# Shaping a helical minibinder against a clostridial metallo-endopeptidase

A protein surface that mixes nonpolar side chains with charges and exposed backbone poses a chemical problem: a binder must displace water from it while compensating the polar groups it covers. The site considered here, on an ImmA/IrrE family metallo-endopeptidase from Clostridia, spreads such a mixture across strands, loops and helices. All structures and binding effects below are computed, and none of the binders has been made or assayed.

Target sequence: MYLLMAEKATQLLRKYQVKEFPIPLDVIEHILLSEGIDIQIAKYLNRAVFCDNTIYIGQALDNSCRREYLVHEAGHVYHAGNTALLDSFTMDKNEAQAQAFAAYFLMPIGVFEAHLARGETDYALGEIFGVKQELVAYRKELSKALAEGGCYNRQHIFFNYTYEQQF

The starting design, an 81-residue minibinder, has no reliably predicted placement on the target.

Starting sequence: MSWRSLIQMQEIFQEIKSEILANRSPGDPPDDEADIEQLEKQFRDPIREAAKSGNPTSKSLKRAIAALLALDDILDRRRRR

Predicted complex (target, then binder):
């Protein structure tokens, strides 16, 4: 479920008053820079890496990949527990946390579930949020886990969005 | 930083290196091949030390990233020519 990642993603979305999905890339970059996360281009990189509060990211990524990679790497700022050890268990935990952060930031609790309840396909959800269908499928697993855990009554993880009030 | 990010950096380094070597031209600087070998050492050594200690420093990882970015610059120069 990664509730701490959901909390941190929701806190950032509220702090910067995000009101548009897909979240524009320039808004994402602004949020990251304002949070002290630097972004540098490596022209022929085909993905992103994170080191010392700096994201190094390729120039020629499509918008969905760029969105996912920026937010995934930013998720490494918000890890729970000890991050100093690089054993295989800690690394798997850190990557899982970063991926959950990206899913909840780009497809917030409440907003995503409203679209899901309307029966949108994975393709349509990917277009709505500007992400790849693989991340949509993962976010649907998170929705299922939140429902099974009884977590939807936790207002601090719920992102308010004006169209959501139509339900 | 995670070990998966370090493993990904190794994969990226080899992909860029392969592309440089596939993109040879008679006008290319004659010492590029020696430079690539030195950059690979500069990239590899900090990562190997981090693996032995289980505790990479941001300074050592920045040295590996600097080598990766320098390799990226060689590829850029070859594609611009």
């Amino acid at each position: 479920m990664y509730l701490l990642m959901a909390e941190k993603a929701t806190q950032l979305l509220r702090k910067y008053q995000v009101k548009e999905f897909p979240i524009p890339l320039d808004v994402i970059e602004h949020i990251l820079l304002s949070e002290g996360i630097d972004i540098q281009i490596a022209k022929y990189l085909n993905r992103a890496v994170f080191c010392d509060n700096t994201i190094y990211i390729g120039q020629a990524l499509d918008n969905s990949c760029r969105r996912e990679y920026l937010v995934h790497e930013a998720g490494h700022v918000y890890h729970a527990g000890n991050t100093a050890l690089l054993d295989s268990f800690t690394m798997d935990k850190n990557e899982a946390q970063a991926q959950a952060f990206a899913a909840y930031f780009l497809m917030p609790i409440g907003v995503f579930e409203a679209h899901l309840a309307r029966g949108e396909t994975d393709y349509a959800l990917g277009e709505i949020f500007g992400v790849k269908q693989e991340l949509v499928a993962y976010r649907k697993e998170l929705s299922k886990a939140l429902a099974e855990g009884g977590c939807y009554n936790r207002q601090h993880i719920f992102f308010n969005y004006t169209y959501e009030q139509q339900f | 930083m995670s070990w998966r990010s370090l493993i990904q950096m190794q994969e990226i380094f080899q992909e860029i290196k392969s592309e440089i070597l596939a993109n040879r031209s008679p006008g290319d600087p004659p010492d590029d091949e020696a430079d690539i070998e030195q950059l690979e050492k500069q990239f590899r050594d900090p990562i190997r030390e981090a693996a032995k200690s289980g505790n990479p420093t941001s300074k050592s990882l920045k040295r590996a990233i600097a080598a990766l970015l320098a390799l990226d610059d060689i590829l850029d120069r070859r594609r611009r020519r």

Each candidate derives from the best design so far and is compared with it.

## 1. I65M

The mutation I65M, in binder helix 3, is predicted to stabilize the complex greatly and is carried forward. The binder now adopts a defined position, with its Met65 against the target's strand residues Val49, Cys51 and Tyr56. Longer and more flexible than isoleucine, methionine probably adapts better to this largely nonpolar patch.

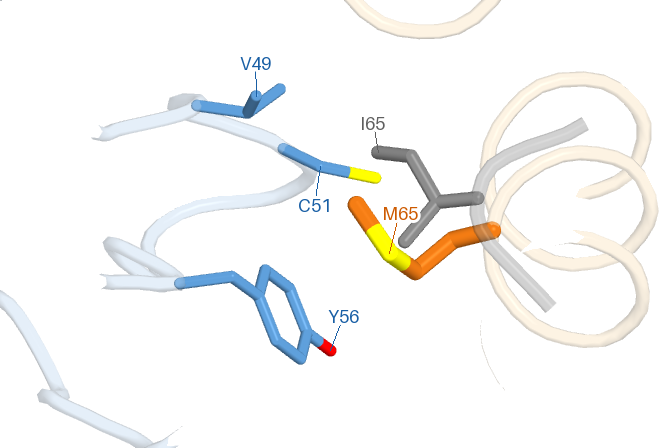
I65M, with the old side chain in gray, the new one in orange, and target Val49, Cys51 and Tyr56 in blue. Dashes in these pictures mark polar contacts in a single prediction; the description keeps to bonds found in a majority of the models.

## 2. Q8S

With Q8S in helix 1, predicted affinity decreases. Glutamine grazes target Ala48, Val49 and Glu73, whereas serine reaches only Val49. Binder Trp3 also loses contacts with target Thr83 and Leu85, and binder Met9 with target Cys51, suggesting that the helix sits less snugly. Gln8 stays.

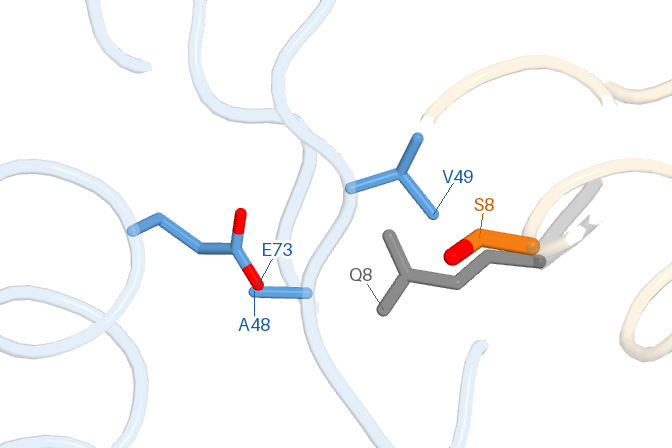
Q8S beside target Ala48, Val49 and Glu73.

## 3. R4P, I12M, K62L and M65P

Together, R4P and I12M in helix 1 and K62L and M65P in helix 3 are predicted to be strongly deleterious. No reliable binding geometry remains, and the candidate is discarded. It removes salt bridges from binder Arg4 to target Glu73 and Glu95, and from binder Lys62 to target Asp52. The prolines may also distort both helices, but individual effects cannot be separated.

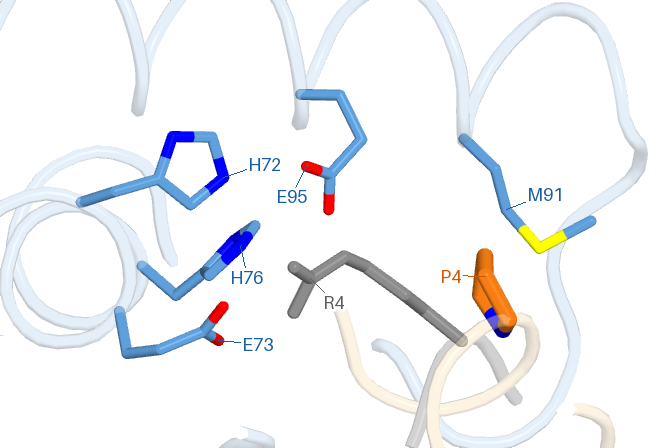
R4P with target His72, Glu73, His76, Met91 and Glu95.

## 4. S5E and S53A

Pairing S5E in helix 1 with S53A in helix 2 is predicted to destabilize the complex, and neither is kept. Binder Ser5 hydrogen-bonds to the backbone of target Phe50, while glutamate merely rests against that residue. Binder Trp3 also loses hydrogen bonds. Position 53 makes no lasting contact in either form, so S5E is the likelier cause.

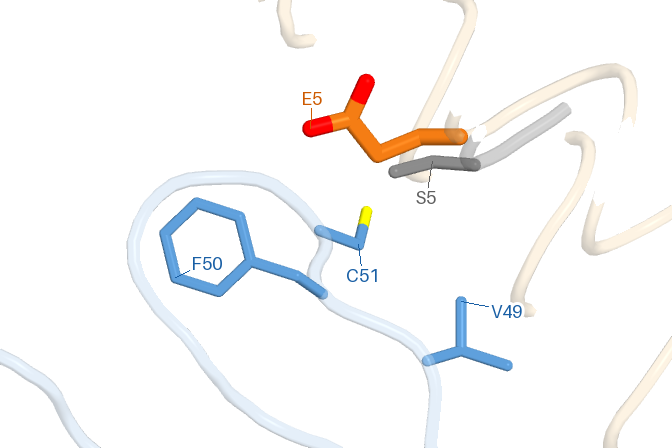
S5E near target Val49, Phe50 and Cys51.

## 5. L75H

Predicted affinity decreases with L75H in helix 3, so leucine remains. Leucine lies against the ring of target Tyr44, which the more polar histidine only skims, presumably covering it less well. Far from the mutation, binder Trp3 loses contacts with target Thr83 and Leu85.

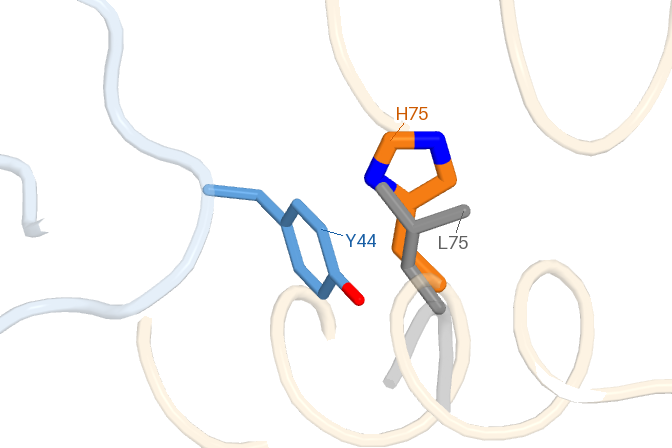
L75H next to target Tyr44.

## 6. L61T

The helix 3 mutation L61T is predicted to be deleterious and is dropped. Both side chains make only glancing contact with target Cys51, so the contacts do not explain the result. Threonine's lower helix propensity is one possibility.

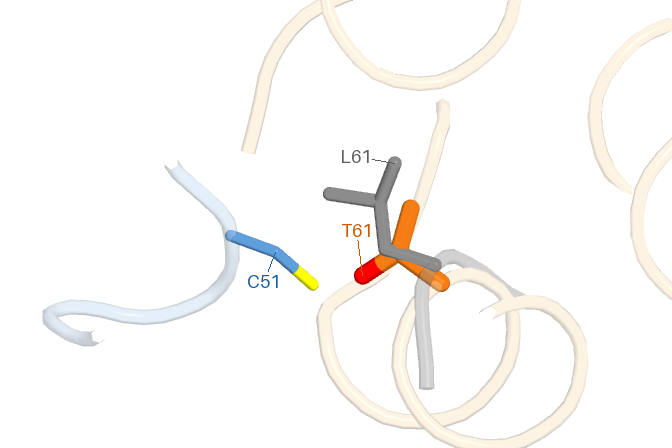
L61T and target Cys51.

## 7. S5M

Introducing S5M into helix 1 sharply decreases predicted affinity. The binder can no longer be placed with confidence, and Ser5 is retained. Methionine cannot reproduce the hydroxyl's hydrogen bond to the backbone of target Phe50. Taken with the glutamate candidate, this suggests that the position suits a small hydrogen-bond donor.

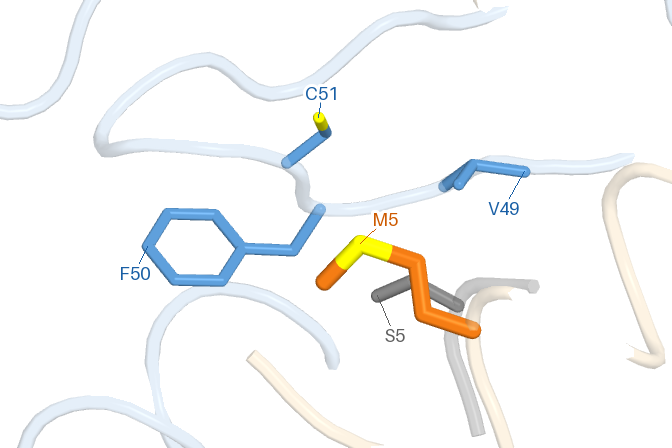
S5M alongside target Val49, Phe50 and Cys51.

## 8. E19R

E19R, in helix 1, is predicted to be beneficial and joins the best design so far. Glutamate has no persistent target partner, whereas arginine just reaches target Tyr44. Meanwhile, binder Ile7 loses packing with target Met91, and binder Met65 with target Val49. These contacts hardly account for the gain, to which the charge reversal may contribute.

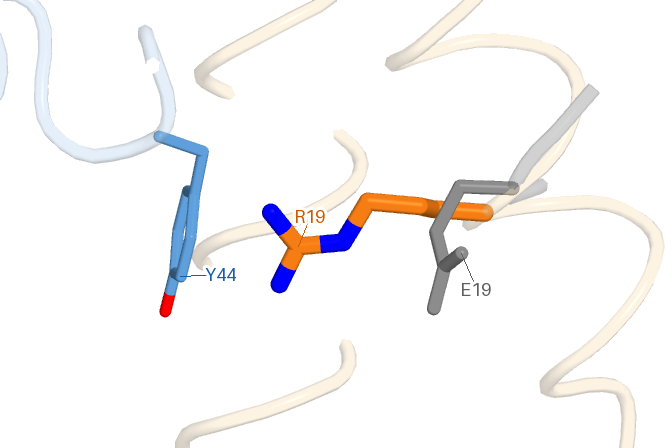
E19R near target Tyr44.

## 9. D76S

In helix 3, D76S is predicted to destabilize the complex severely and is rejected. Binder Asp76 lies against a target loop, forming a salt bridge with Lys43 and a hydrogen bond with Tyr44. With serine, no dependable bound arrangement emerges, probably because it lacks both the charge and the reach of aspartate.

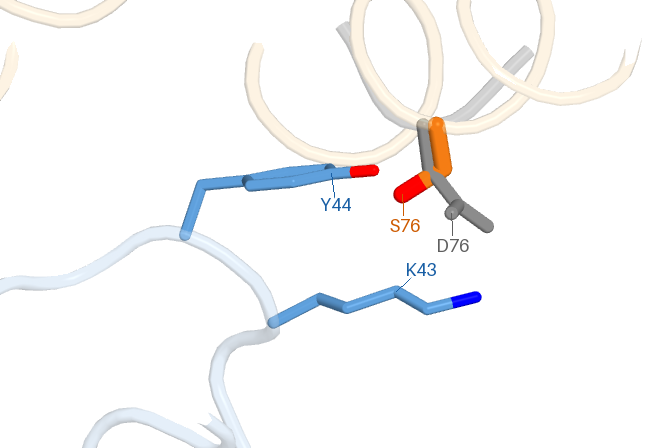
D76S with target Lys43 and Tyr44.

## 10. R4Y, Q8S, R19E and A51I

The candidate combining R4Y, Q8S and R19E in helix 1 with A51I in helix 2 shows a large decrease in predicted affinity. Its placement becomes uncertain, and it is set aside. It removes the salt bridges of binder Arg4, repeats the unfavorable Q8S and reverses E19R, any of which could contribute.

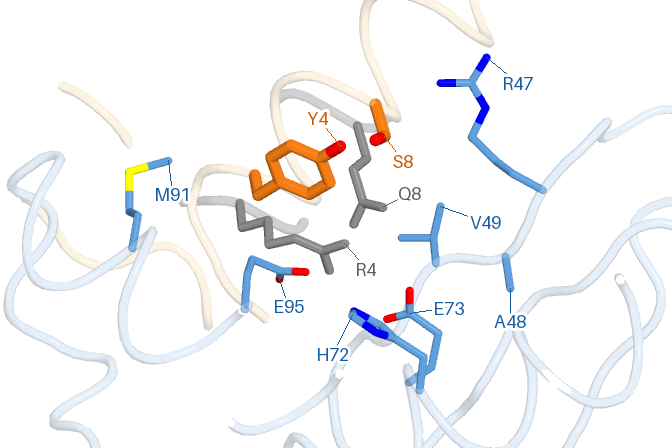
R4Y and Q8S among target Arg47, Ala48, Val49, His72, Glu73, Met91 and Glu95.

## 11. E15A

E15A, in helix 1, is predicted to be roughly neutral and is not adopted. Alanine gives up a hydrogen bond to target Asn46 and a salt bridge with target Arg47. These interactions may barely repay the cost of desolvating glutamate, or renewed packing of binder Ile7 against target Met91 may offset their loss.

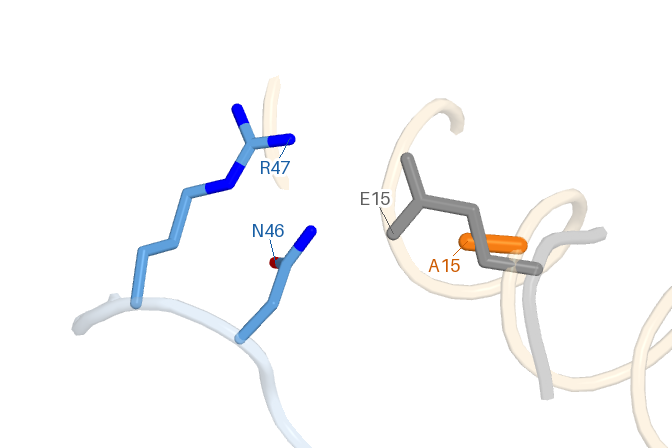
E15A beside target Asn46 and Arg47.

## 12. R4L, M9Y, L75W and D76W

Combining R4L and M9Y in helix 1 with L75W and D76W in helix 3 is predicted to be highly deleterious. No credible complex is modelled, and none of the mutations is kept. The salt bridges of binder Arg4 and Asp76 are removed, while bulky rings replace side chains that fit against target Val49, Cys51 and Tyr44. Lost charge pairing and crowding are both plausible causes.

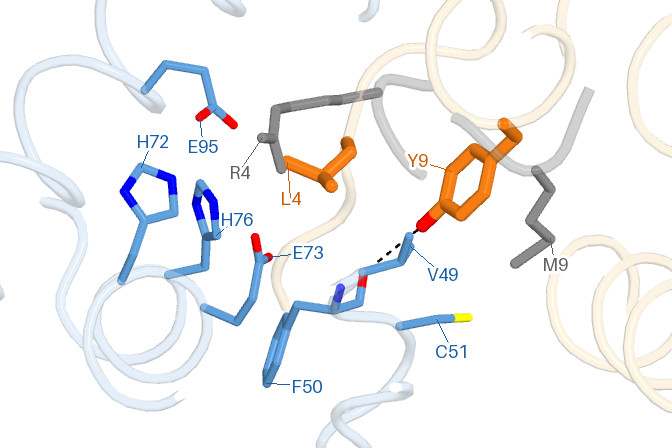
R4L and M9Y with target Val49, Phe50, Cys51, His72, Glu73, His76 and Glu95.

## 13. I12W

Predicted affinity decreases steeply with I12W in helix 1, and isoleucine stays. Binder Ile12 nestles against target Leu45 and Arg47; tryptophan instead meets Ala42, Leu45 and Tyr56. Binder Met9 loses its hold on target Val49 and Cys51, suggesting that the large ring fits only at the expense of neighboring packing.

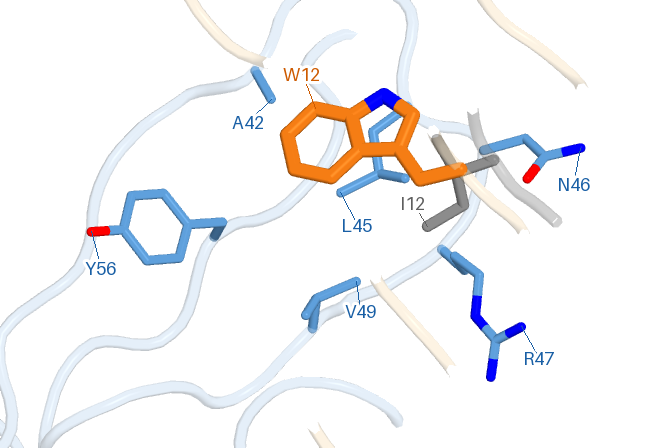
I12W among target Ala42, Leu45, Asn46, Arg47, Val49 and Tyr56.

## 14. I7R, Q8V, E15N and S58L

As a group, I7R, Q8V and E15N in helix 1 and S58L in helix 3 are predicted to stabilize the complex, and all are carried forward. Binder Val8 lies against target Arg47 and Val49, replacing a hydrogen bond to the Ala48 backbone. Binder Asn15 and Leu58 likewise exchange polar bonds for packing, against target Asn46 and Asp52 respectively. The light contact at position 7 shifts from target Leu86 to Met91, and binder Arg19 gains a hydrogen bond to the backbone of target Tyr44. Closer packing may explain the gain, but no single mutation can be credited.

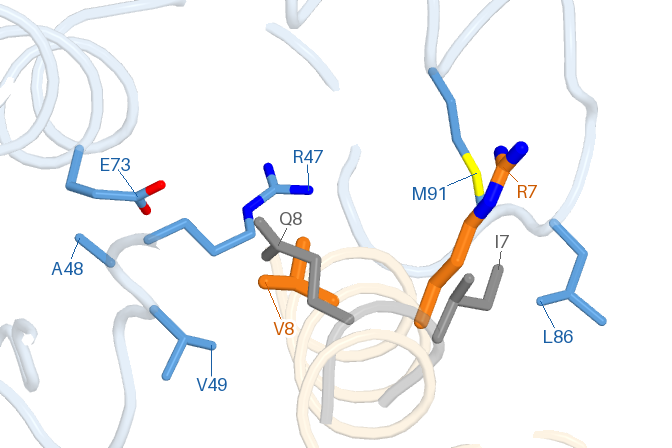
Q8V and I7R with target Arg47, Ala48, Val49, Glu73, Leu86 and Met91.

## 15. L75I and D76N

The adjacent helix 3 mutations L75I and D76N decrease predicted affinity and are not retained. Both new residues still contact target Tyr44, but asparagine loses the hydrogen bond to it and the salt bridge with target Lys43. As with D76S, the missing carboxylate is a likely cause, although L75I may contribute.

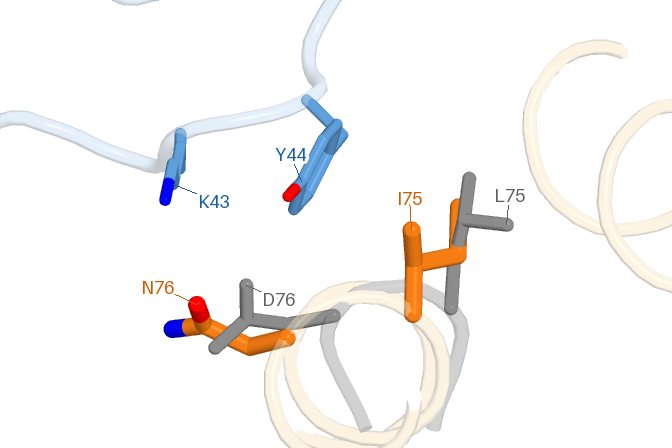
D76N and L75I beside target Lys43 and Tyr44.

## 16. M9E, R19Q, L58I and L69H

M9E and R19Q in helix 1, with L58I and L69H in helix 3, are predicted to destabilize the complex greatly. The candidate lacks a well-defined binding mode and is discarded. Polar groups replace binder Met9, which covers target Val49 and Cys51, and binder Leu69, which covers target Tyr56. Burying them is probably costly, though the other mutations may also matter.

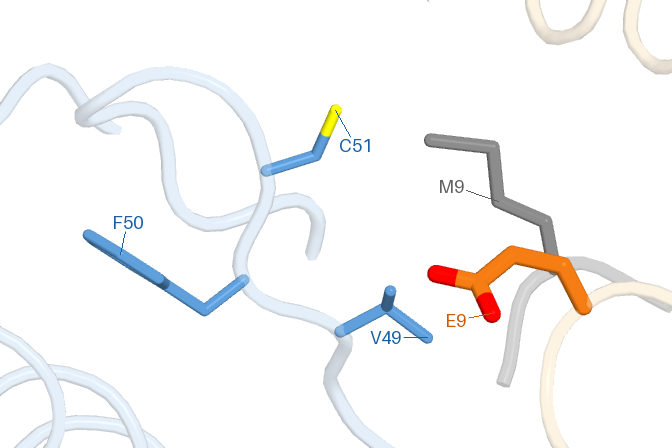
M9E near target Val49, Phe50 and Cys51.

## 17. I12A

The helix 1 truncation I12A is predicted to be deleterious and is not kept. Isoleucine spans target Leu45, Arg47 and Val49, whereas alanine scarcely reaches Leu45. New packing by binder Ile16 and Leu68 apparently fails to compensate. Alongside I12W, this points to a space suited to a medium-sized nonpolar side chain.

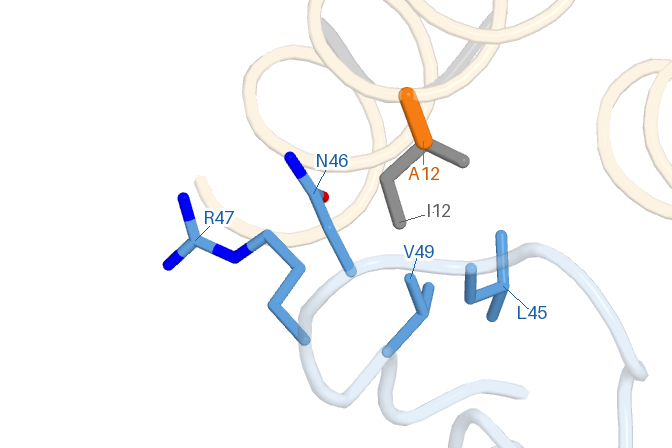
I12A with target Leu45, Asn46, Arg47 and Val49.

## 18. A51E and R79I

With A51E in helix 2 and R79I in helix 3, predicted affinity increases, and both are adopted. Binder position 51 has no sustained target contact before or after. Ile79 rests against target Tyr44 as arginine does, perhaps offering a better nonpolar surface, while binder Arg80 approaches the like-charged target Lys43. The contacts do not establish which mutation helps.

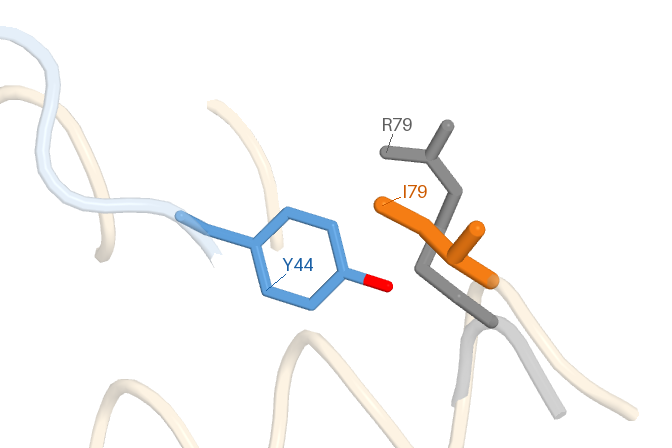
R79I next to target Tyr44.

## What the target wants from a binder

Candidate 18 is the best overall, carrying I7R, Q8V, E15N, E19R, A51E, S58L, I65M and R79I. Its interface is confidently modelled, and it is predicted to bind far better than the starting design.

Final sequence: MSWRSLRVMQEIFQNIKSRILANRSPGDPPDDEADIEQLEKQFRDPIREAEKSGNPTLKSLKRAMAALLALDDILDRRIRR

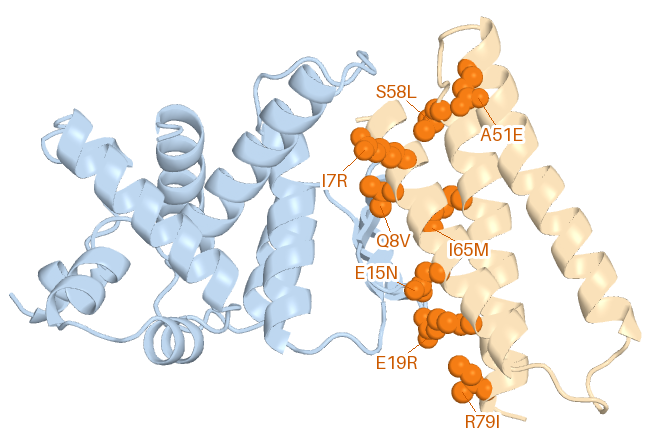
The final complex, with the target in pale blue, the binder in pale orange, and side chains that differ from the start as orange spheres.

The predictions favor moderately sized nonpolar side chains over target Leu45, Val49, Cys51 and Tyr56, supplied by binder Val8, Met9, Ile12, Met65 and Leu69. Single mutations support Met65 and Ile12 most directly. Target Tyr44 is similarly covered by binder Leu75 and Ile79.

Around this core, they favor specific polar partners: a small hydrogen-bond donor at binder position 5 for the backbone of target Phe50, and a carboxylate at position 76 for target Lys43 and Tyr44. Positive side chains at positions 4 and 62 complement acidic target residues, although both are varied only in combinations. Binder Trp3, never varied, contacts the target loop from Ala84 to Leu86, while the salt bridge at position 15 appears dispensable.

The predictions disfavor long side chains at position 5, very large or very small ones at 12, serine at 8, threonine at 61, histidine at 75 and loss of charge at 76. Less directly, they argue against prolines in the contacting helices and polar substitutions in the nonpolar core.